# Changes to a minibinder against a DUF2948 domain-containing protein

The target is a bacterial DUF2948 domain-containing protein.

Target sequence: MSYKPLQMTAEDRDDLQVIAACLQDALIPLSGMEYDRTSGHFHLIANRFCWECEPENLDGNSYYARVAAGVAFHHVKDVHKKGFDPQSKNELINLLTIHHEENDCIHLIFSGGSEIKLSVNKLSCHLKDVDEPYPTPNQPVHP

Starting minibinder sequence: MPKPPGKTEKELREFVFEVVKRQDPSISDEKAEKIVDLVFKEFGDAILEHPDQAALFAHVFFLNGALHAKDPELAELYLRIAGLN

The predicted pose of the binder on its target:
């Protein structure tokens, strides 16, 4: 009932930590990631867990909510991925956290040791929910 | 309150059709069905393997369409459906 779509911009480390909290345990396929070197944009589509949503009962079952969100980083000079199988493009990978590190690097850390490092000219990250929440029976294992 | 996506291909196609319709309520049924067909051509196996992620894969398709369509009208349609307008 009271769902309000997220739309956030991060221009400093504290702002980024708010976005990172919203994206904790988001499920992300490699096929939903794209880097455009010409524009300096790195985009991904995340199926984020709606931590702010209330669980609902449907047909005697308890459901949580997930919502598709677009995430965009700007001013990206280079992207380095580690620990991903390039042939498993639609495998869903669980995002744990995002850090802004020294030397203008943004570090995305996934479960299982996979990671993405973005070399940037400046911190610029945008999060926007692009659809309505929808039910999922699964709750993340680490709230 | 949206319903769960279901598990059969028929149910999942209907779910993705509803995604298209809510993202662009003015879209014709014929055009929405063609988009659903294209989503399943690209991601049908992934959606059937992960039914609870049907919306995610649909939105991957919509974003890719918005970014890569050669026809400006089609790119604009995908931008609306993707929720990035």
């Amino acid at each position: 009932m009271s769902y309000k779509p997220l739309q956030m911009t991060a221009e400093d480390r504290d702002d980024l930590q708010v976005i990172a909290a919203c994206l904790q345990d988001a499920l992300i396929p490699l096929s939903g990631m794209e880097y455009d070197r010409t524009s300096g944009h790195f985009h991904l589509i995340a199926n984020r867990f709606c931590w702010e949503c209330e669980p609902e009962n449907l047909d005697g079952n308890s459901y949580y909510a997930r919502v598709a969100a677009g995430v965009a980083f700007h001013h990206v000079k280079d992207v380095h991925k580690k620990g991903f199988d390039p042939q498993s493009k639609n495998e869903l990978i669980n995002l744990l956290t995002i850090h802004h590190e020294e030397n203008d690097c943004i570090h995305l850390i996934f479960s299982g040791g996979s990671e993405i490092k973005l070399s940037v000219n400046k911190l610029s990250c945008h999060l926007k929910d692009v659809d309505e929440p929808y039910p999922t029976p699964n709750q993340p294992v680490h709230p | 309150m949206p319903k769960p996506p279901g598990k059969t291909e028929k149910e999942l196609r209907e779910f993705v059709f509803e995604v298209v319709k809510r993202q662009d309520p003015s879209i014709s049924d014929e055009k929405a069905e063609k988009i659903v067909d294209l989503v399943f051509k690209e991601f049908g196996d992934a959606i059937l393997e992960h039914p609870d992620q049907a919306a995610l894969f649909a939105h991957v398709f919509f974003l890719n369409g918005a970014l890569h369509a050669k026809d400006p009208e089609l790119a604009e349609l995908y931008l609306r459906i993707a929720g990035l307008n």

None of these binders has been made or assayed; all structures and binding effects are predictions.

## 1. Positions 53 and 67

With histidine in place of Gln53 and tyrosine in place of Leu67, the binder is predicted to roughly match the starting design. His53, in a loop, preserves the hydrogen bond to target Asn47 and adds one to Tyr134. Tyr67, on helix 3, gains a hydrogen bond to target Asp36. These additions bring no clear benefit, and the starting design remains the current lead.

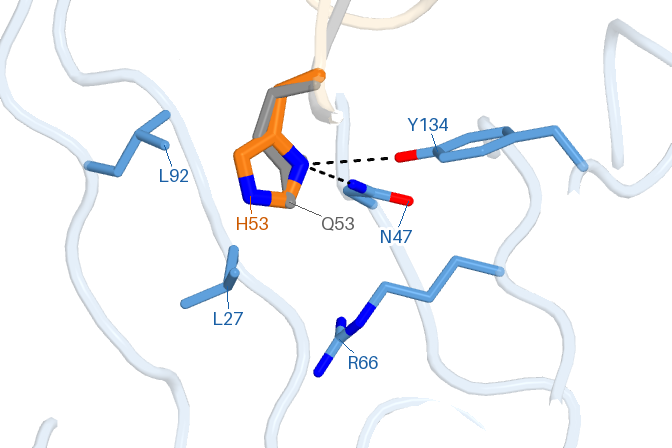
Histidine (orange) in place of Gln53 (gray), with target residues including Leu27, Asn47, Leu92 and Tyr134 (blue). Here and below, any dashes link polar atoms that lie close in one sampled model; only those that persist from model to model count as bonds in the text.

## 2. Position 57

The candidate with leucine in place of Phe57 is dropped, with far worse predicted binding. In the current lead, this helix 3 ring rests against target Pro29, Asn90 and Leu92. The candidate cannot be placed reliably on the target, suggesting that a smaller hydrophobic side chain cannot replace the broad ring.

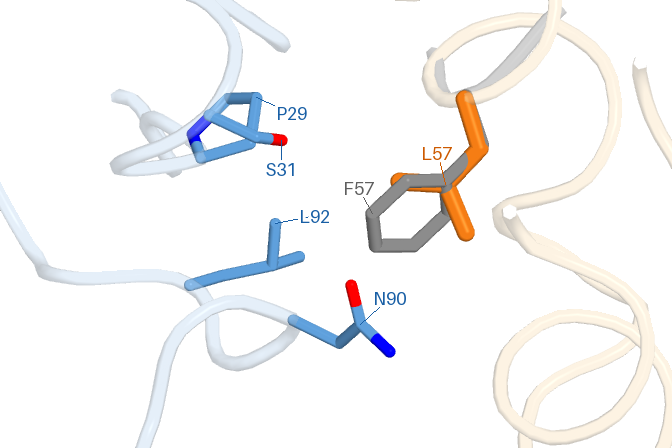
Leucine in place of Phe57, with target Pro29, Ser31, Asn90 and Leu92.

## 3. Positions 56 and 67

Glutamine in place of Leu56, with alanine in place of Leu67, gives a large loss in predicted affinity. On helix 3, Leu56 lies against target Pro29, Ile45, Ala46 and Asn47, whereas binder Leu67 only grazes the target. No dependable complex emerges. A polar amide probably suits the largely nonpolar patch poorly, although neither change is isolated.

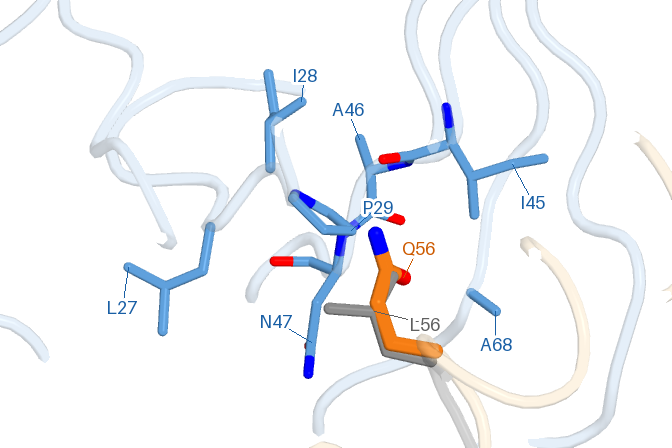
Glutamine in place of Leu56, with target residues including Pro29, Ile45, Ala46 and Asn47.

## 4. Positions 63 and 84

With proline in place of Leu63 and aspartate in place of Leu84, the complex is expected to form much less readily. Pro63 retains little of the leucine's contact with target Ile45, and loop residue 84 loses its light touch on target Lys128 and Val130. Proline lacks a backbone hydrogen bond donor and may also distort helix 3.

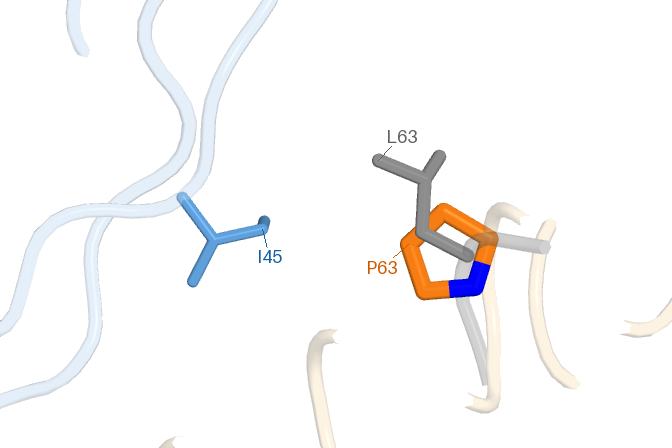
Proline in place of Leu63, with target Ile45.

## 5. Positions 22 and 64

Glutamate in place of Arg22, together with lysine in place of Asn64, seems to hurt predicted binding severely. Arg22, on helix 1, forms a salt bridge with target Asp131; glutamate instead brings negative charge beside both Asp131 and Glu132. Repulsion plausibly outweighs the new salt bridge between binder Lys64 and target Glu34.

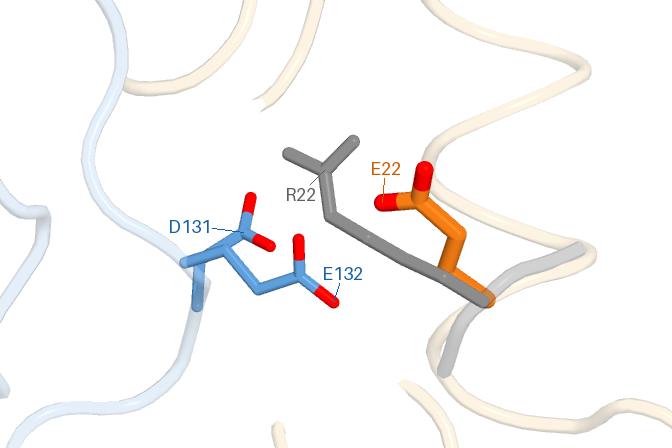
Glutamate in place of Arg22, with target Asp131 and Glu132.

## 6. Position 82

Compared with the current lead, the candidate with lysine in place of Ala82 is predicted to bind more weakly. This helix 4 residue gains closer contact with target Val130 and a backbone hydrogen bond to Lys128. However, binder Phe43 and Phe57 lose target Asn90, and binder Val60 loses target Ile45, so accommodating the longer side chain may shift the interface.

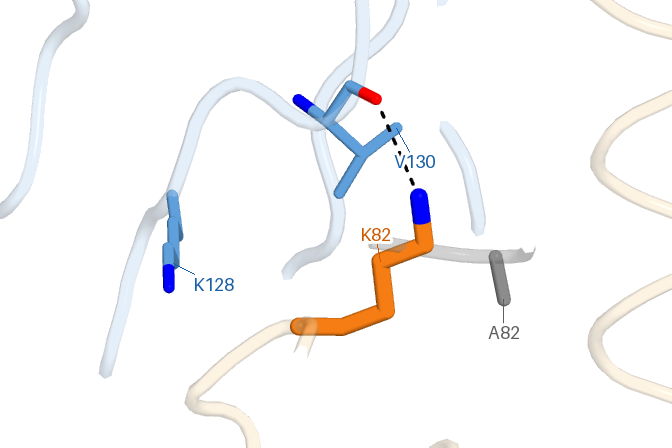
Lysine in place of Ala82, with target Lys128 and Val130 and the old binder overlaid on the new pose.

## 7. Positions 55 and 57

With arginine in place of Ala55 and valine in place of Phe57, the binder is predicted to fall far short of the current lead. Its position on the target becomes uncertain. Arginine may crowd target Tyr134, where alanine fits, while valine removes the ring that meets target Pro29, Asn90 and Leu92. Either helix 3 change could be responsible.

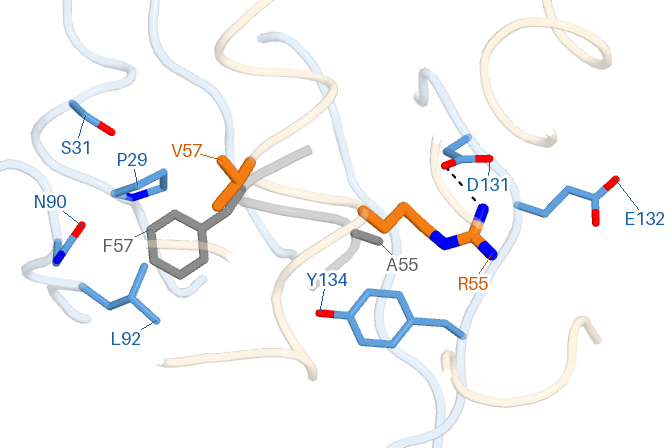
Arginine in place of Ala55 and valine in place of Phe57, with target residues including Pro29, Asn90, Leu92 and Tyr134.

## 8. Positions 46 and 59

The candidate with asparagine in place of Ala46 and isoleucine in place of His59 is discarded, as its computed binding is far worse. Residue 46, on helix 2, loses target Asn90. Ile59, on helix 3, still meets target Val130 and Asp131 but gives up the Ala68 contact and the hydrogen bond to Asp131. That bond, impossible for a hydrocarbon side chain, may explain part of the loss.

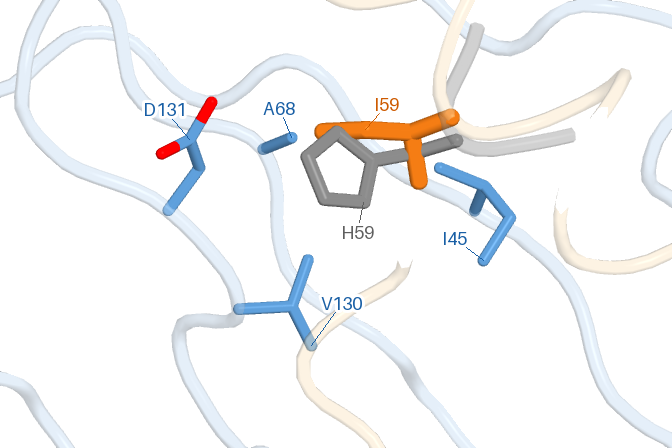
Isoleucine in place of His59, with target Ile45, Ala68, Val130 and Asp131.

## 9. Positions 3 and 23

Alanine in place of Lys3, with arginine in place of Gln23, yields a loss in computed affinity. Loop residue 3 only skims target Pro135 in either form. Gln23, on helix 1, hydrogen-bonds to the backbone of target Val130, and arginine does not, making this the likelier cause. Binder Asp52 also loses its backbone hydrogen bond to target Tyr134.

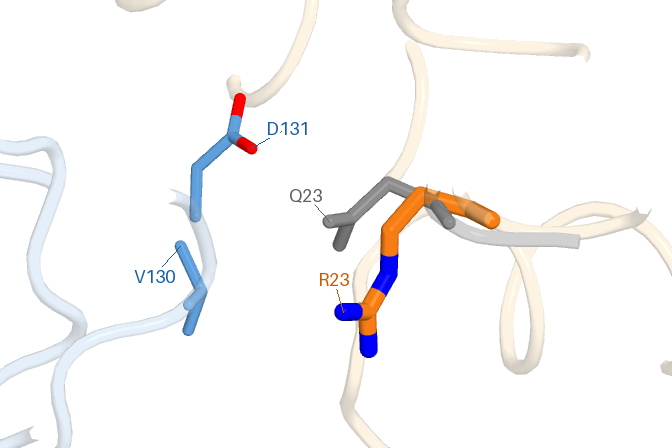
Arginine in place of Gln23, with target Val130 and Asp131.

## 10. Positions 64 and 83

With methionine in place of Asn64 and asparagine in place of Gly83, the complex is expected to form about as readily. Met64 reaches target Gly32. Asn83, in the terminal loop, keeps the backbone hydrogen bond to target Lys128 and adds a bond to the Val130 backbone. Lost contacts with target Ala46 and Asn90 may offset these gains, and the current lead stands.

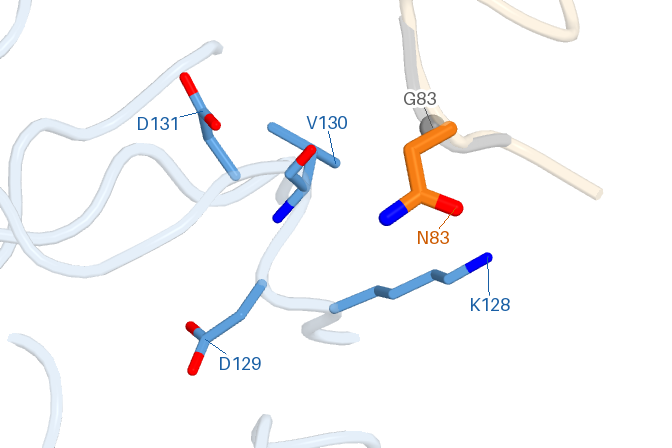
Asparagine in place of Gly83, with target Lys128, Asp129, Val130 and Asp131.

## 11. Position 63

Phenylalanine in place of Leu63 seems to help predicted binding. The ring keeps the contact with target Ile45 and extends to His43, suggesting that this strand surface has room for a larger, flat hydrophobic group. Nearby, binder Asn64 gains a hydrogen bond to the target Ser31 backbone, while binder His68 loses one to target Glu34. This candidate becomes the current lead.

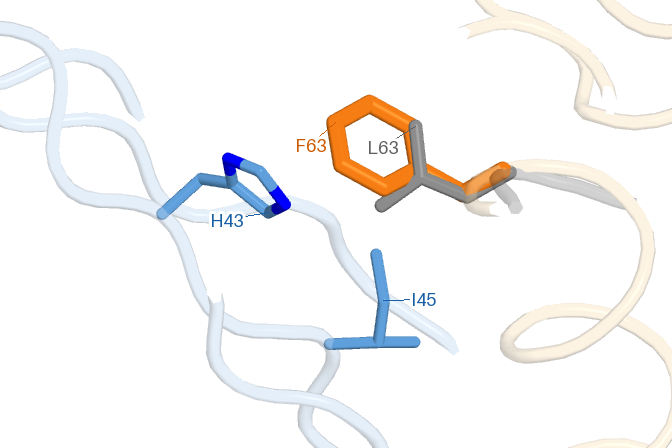
Phenylalanine in place of Leu63, with target His43 and Ile45.

## 12. Positions 22 and 85

Relative to the current lead, the candidate with asparagine in place of Arg22 and tryptophan in place of Asn85 has weaker modelled binding. The terminal tryptophan reaches target His43, but binder Gly83 loses its bond to target Lys128. Short, neutral Asn22 makes no lasting contact, and forfeiting the salt bridge to target Asp131 probably contributes.

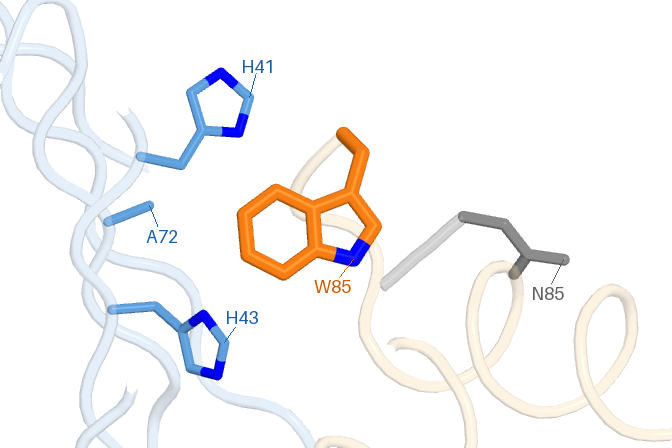
Tryptophan in place of Asn85, with target His41, His43 and Ala72 and the old binder overlaid on the new pose.

## 13. Positions 31 and 64

With methionine in place of Lys31 and arginine in place of Asn64, the binder is predicted to outperform the current lead. Residue 31, on helix 2, has no consistent target contact before or after. Arg64 gives up the hydrogen bond to target Ser31, while binder His68 regains its bond to target Glu34. Positive charge near that glutamate may help, but the contacts do not clearly explain the gain. Both changes are carried forward.

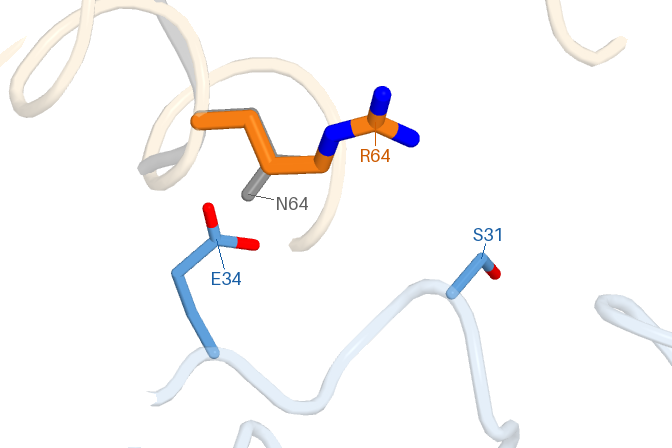
Arginine in place of Asn64, with target Ser31 and Glu34.

## 14. Position 67

The candidate with phenylalanine in place of Leu67 is set aside, with worse predicted binding. The ring maintains the leucine's contact with target Glu34 and adds Asp36, so lost contacts do not explain the result. A larger nonpolar group may shield these acidic side chains from water without offering a hydrogen bond.

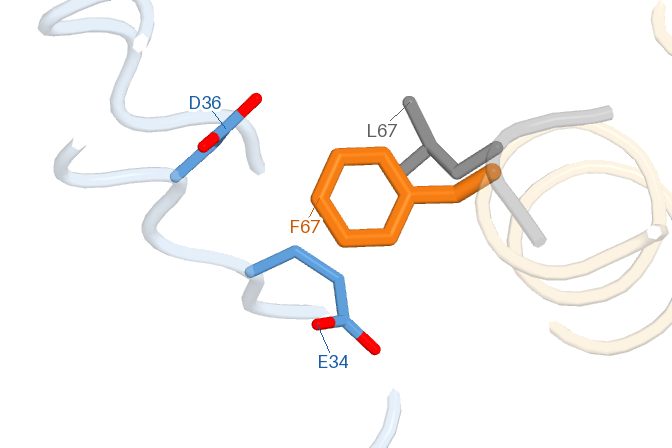
Phenylalanine in place of Leu67, with target Glu34 and Asp36.

## 15. Positions 67 and 83

Tyrosine in place of Leu67, with valine in place of Gly83, produces a large loss in modelled affinity. Residue 67 trades target Glu34 for His43. Val83 lies against target Lys128 and Val130 but lacks the backbone hydrogen bond that glycine and asparagine both make. Branched valine may restrict the loop, though its effect cannot be separated from the tyrosine's.

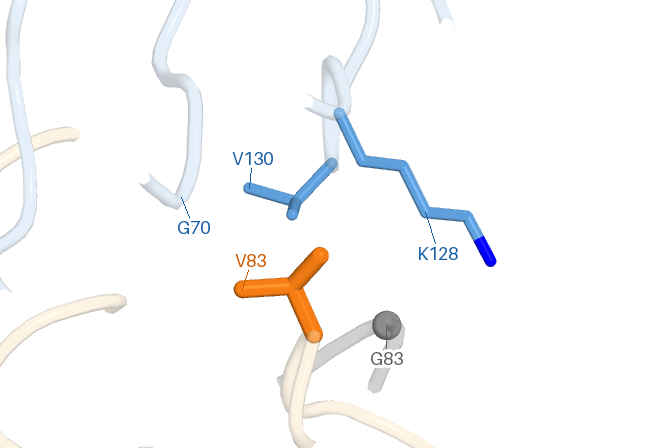
Valine in place of Gly83, with target Gly70, Lys128 and Val130 and the old binder overlaid on the new pose.

## 16. Positions 2 and 11

With lysine in place of Pro2 and aspartate in place of Glu11, the complex is expected to form more readily. Lys2 touches target Glu132 more lightly than proline does, and residue 11, on helix 1, still has no stable target contact. However, binder Met1 gains a backbone hydrogen bond to target Glu56 and contact with Ala65, and binder Lys3 reaches target Asp59. Removing proline may let the N-terminal loop settle more favorably. Both changes enter the current lead.

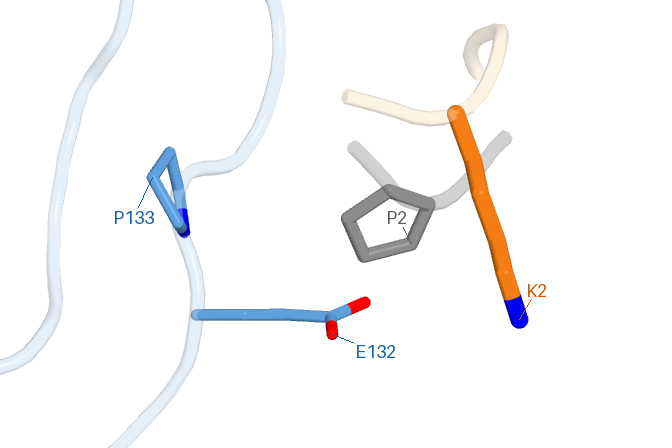
Lysine in place of Pro2, with target Glu132 and Pro133.

## 17. Positions 52 and 56

Threonine in place of Asp52, together with alanine in place of Leu56, appears to harm predicted binding greatly. Loop residue 52 only brushes target Asn47 and Tyr134 in either form. Ala56 still meets target Asn47 but no longer reaches Ile45 or Ala46, pointing to lost hydrophobic contact as the likelier cause.

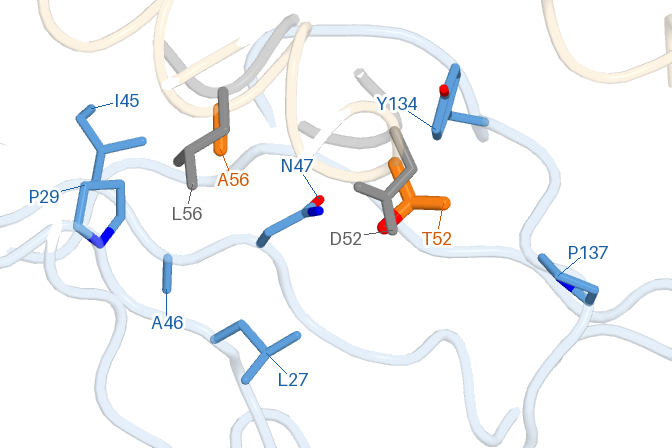
Alanine in place of Leu56 and threonine in place of Asp52, with target residues including Ile45, Ala46, Asn47 and Tyr134.

## 18. Positions 22 and 82

Against the current lead, the candidate with lysine in place of both Arg22 and Ala82 is predicted to bind far more weakly. Lys22 retains the salt bridges to target Asp131 and Glu132, and binder Lys82 again engages target Lys128 and Val130. Yet binder Gln23 loses its bond to target Val130, and binder Phe57 loses target Pro29. Since Lys82 is unfavorable alone in candidate 6, the share due to Lys22 is uncertain.

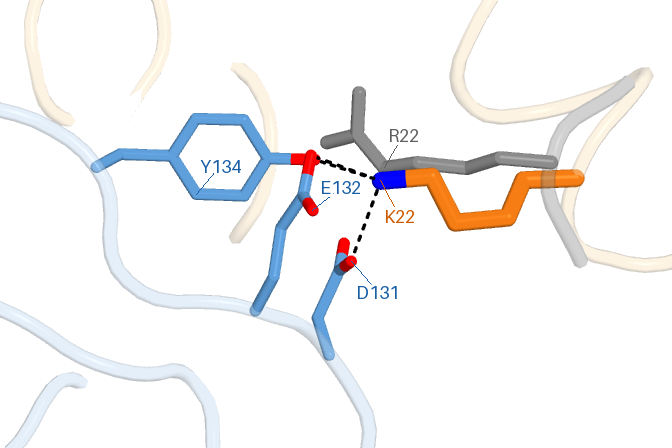
Lysine in place of Arg22, with target Asp131, Glu132 and Tyr134.

## 19. Position 68

With tyrosine in place of His68, the binder is predicted to perform about as well as the current lead. Both helix 3 side chains hydrogen-bond to target Glu34, which may explain their similarity. The tyrosine's additional contact with that glutamate brings no evident advantage, and the change is not kept.

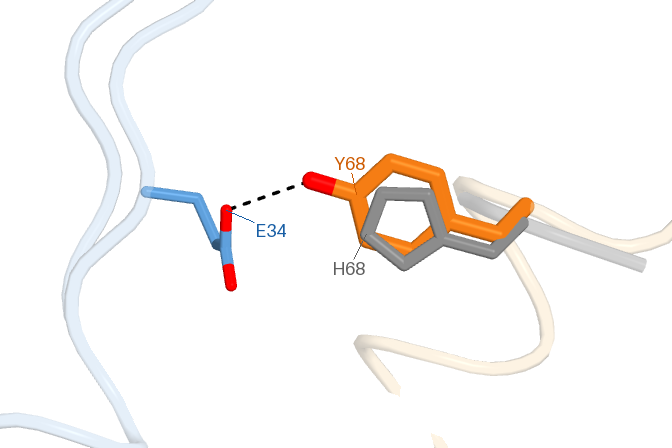
Tyrosine in place of His68, with target Glu34.

## Final design and interface preferences

Candidate 16 is the best overall, with far better predicted binding than the starting design. It carries lysine in place of Pro2, aspartate in place of Glu11, methionine in place of Lys31, phenylalanine in place of Leu63 and arginine in place of Asn64.

Final sequence: MKKPPGKTEKDLREFVFEVVKRQDPSISDEMAEKIVDLVFKEFGDAILEHPDQAALFAHVFFFRGALHAKDPELAELYLRIAGLN

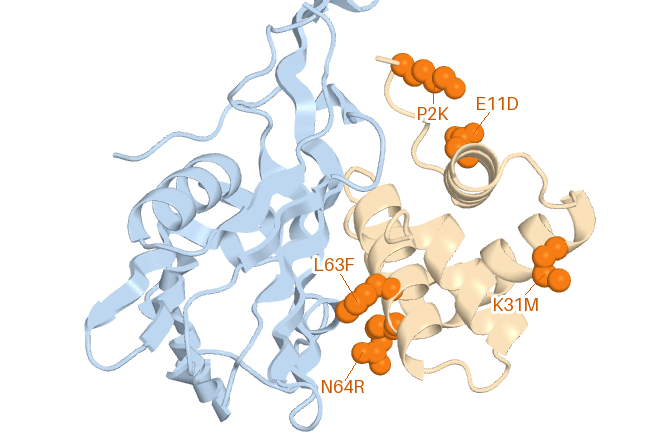
The final complex, with the target pale blue, the binder pale orange and side chains that differ from the start as orange spheres.

The predictions favor a substantial hydrophobic face on binder helix 3: leucine at 56 against target Ile45, Ala46 and Asn47, phenylalanine at 57 against target Pro29, Asn90 and Leu92, and phenylalanine at 63 against target His43 and Ile45. The two rings have the most direct support, from single changes.

Around this face, paired changes suggest a preference for matched polar groups: arginine at 22 for target Asp131 and Glu132, glutamine at 23 for the target Val130 backbone, and histidine at 59 for target Asp131. In the final model, target Glu34 takes a salt bridge from binder Arg64 and a hydrogen bond from His68, where tyrosine serves similarly. At the binder's ends, Met1 and Gly83 make backbone hydrogen bonds to target Glu56 and Lys128, respectively.

The predictions disfavor smaller aliphatic residues at binder position 57, phenylalanine at 67 and lysine at 82. With less certainty, they also argue against small or polar residues at 56, proline at 63, valine at 83, and removing or reversing the positive charge at 22.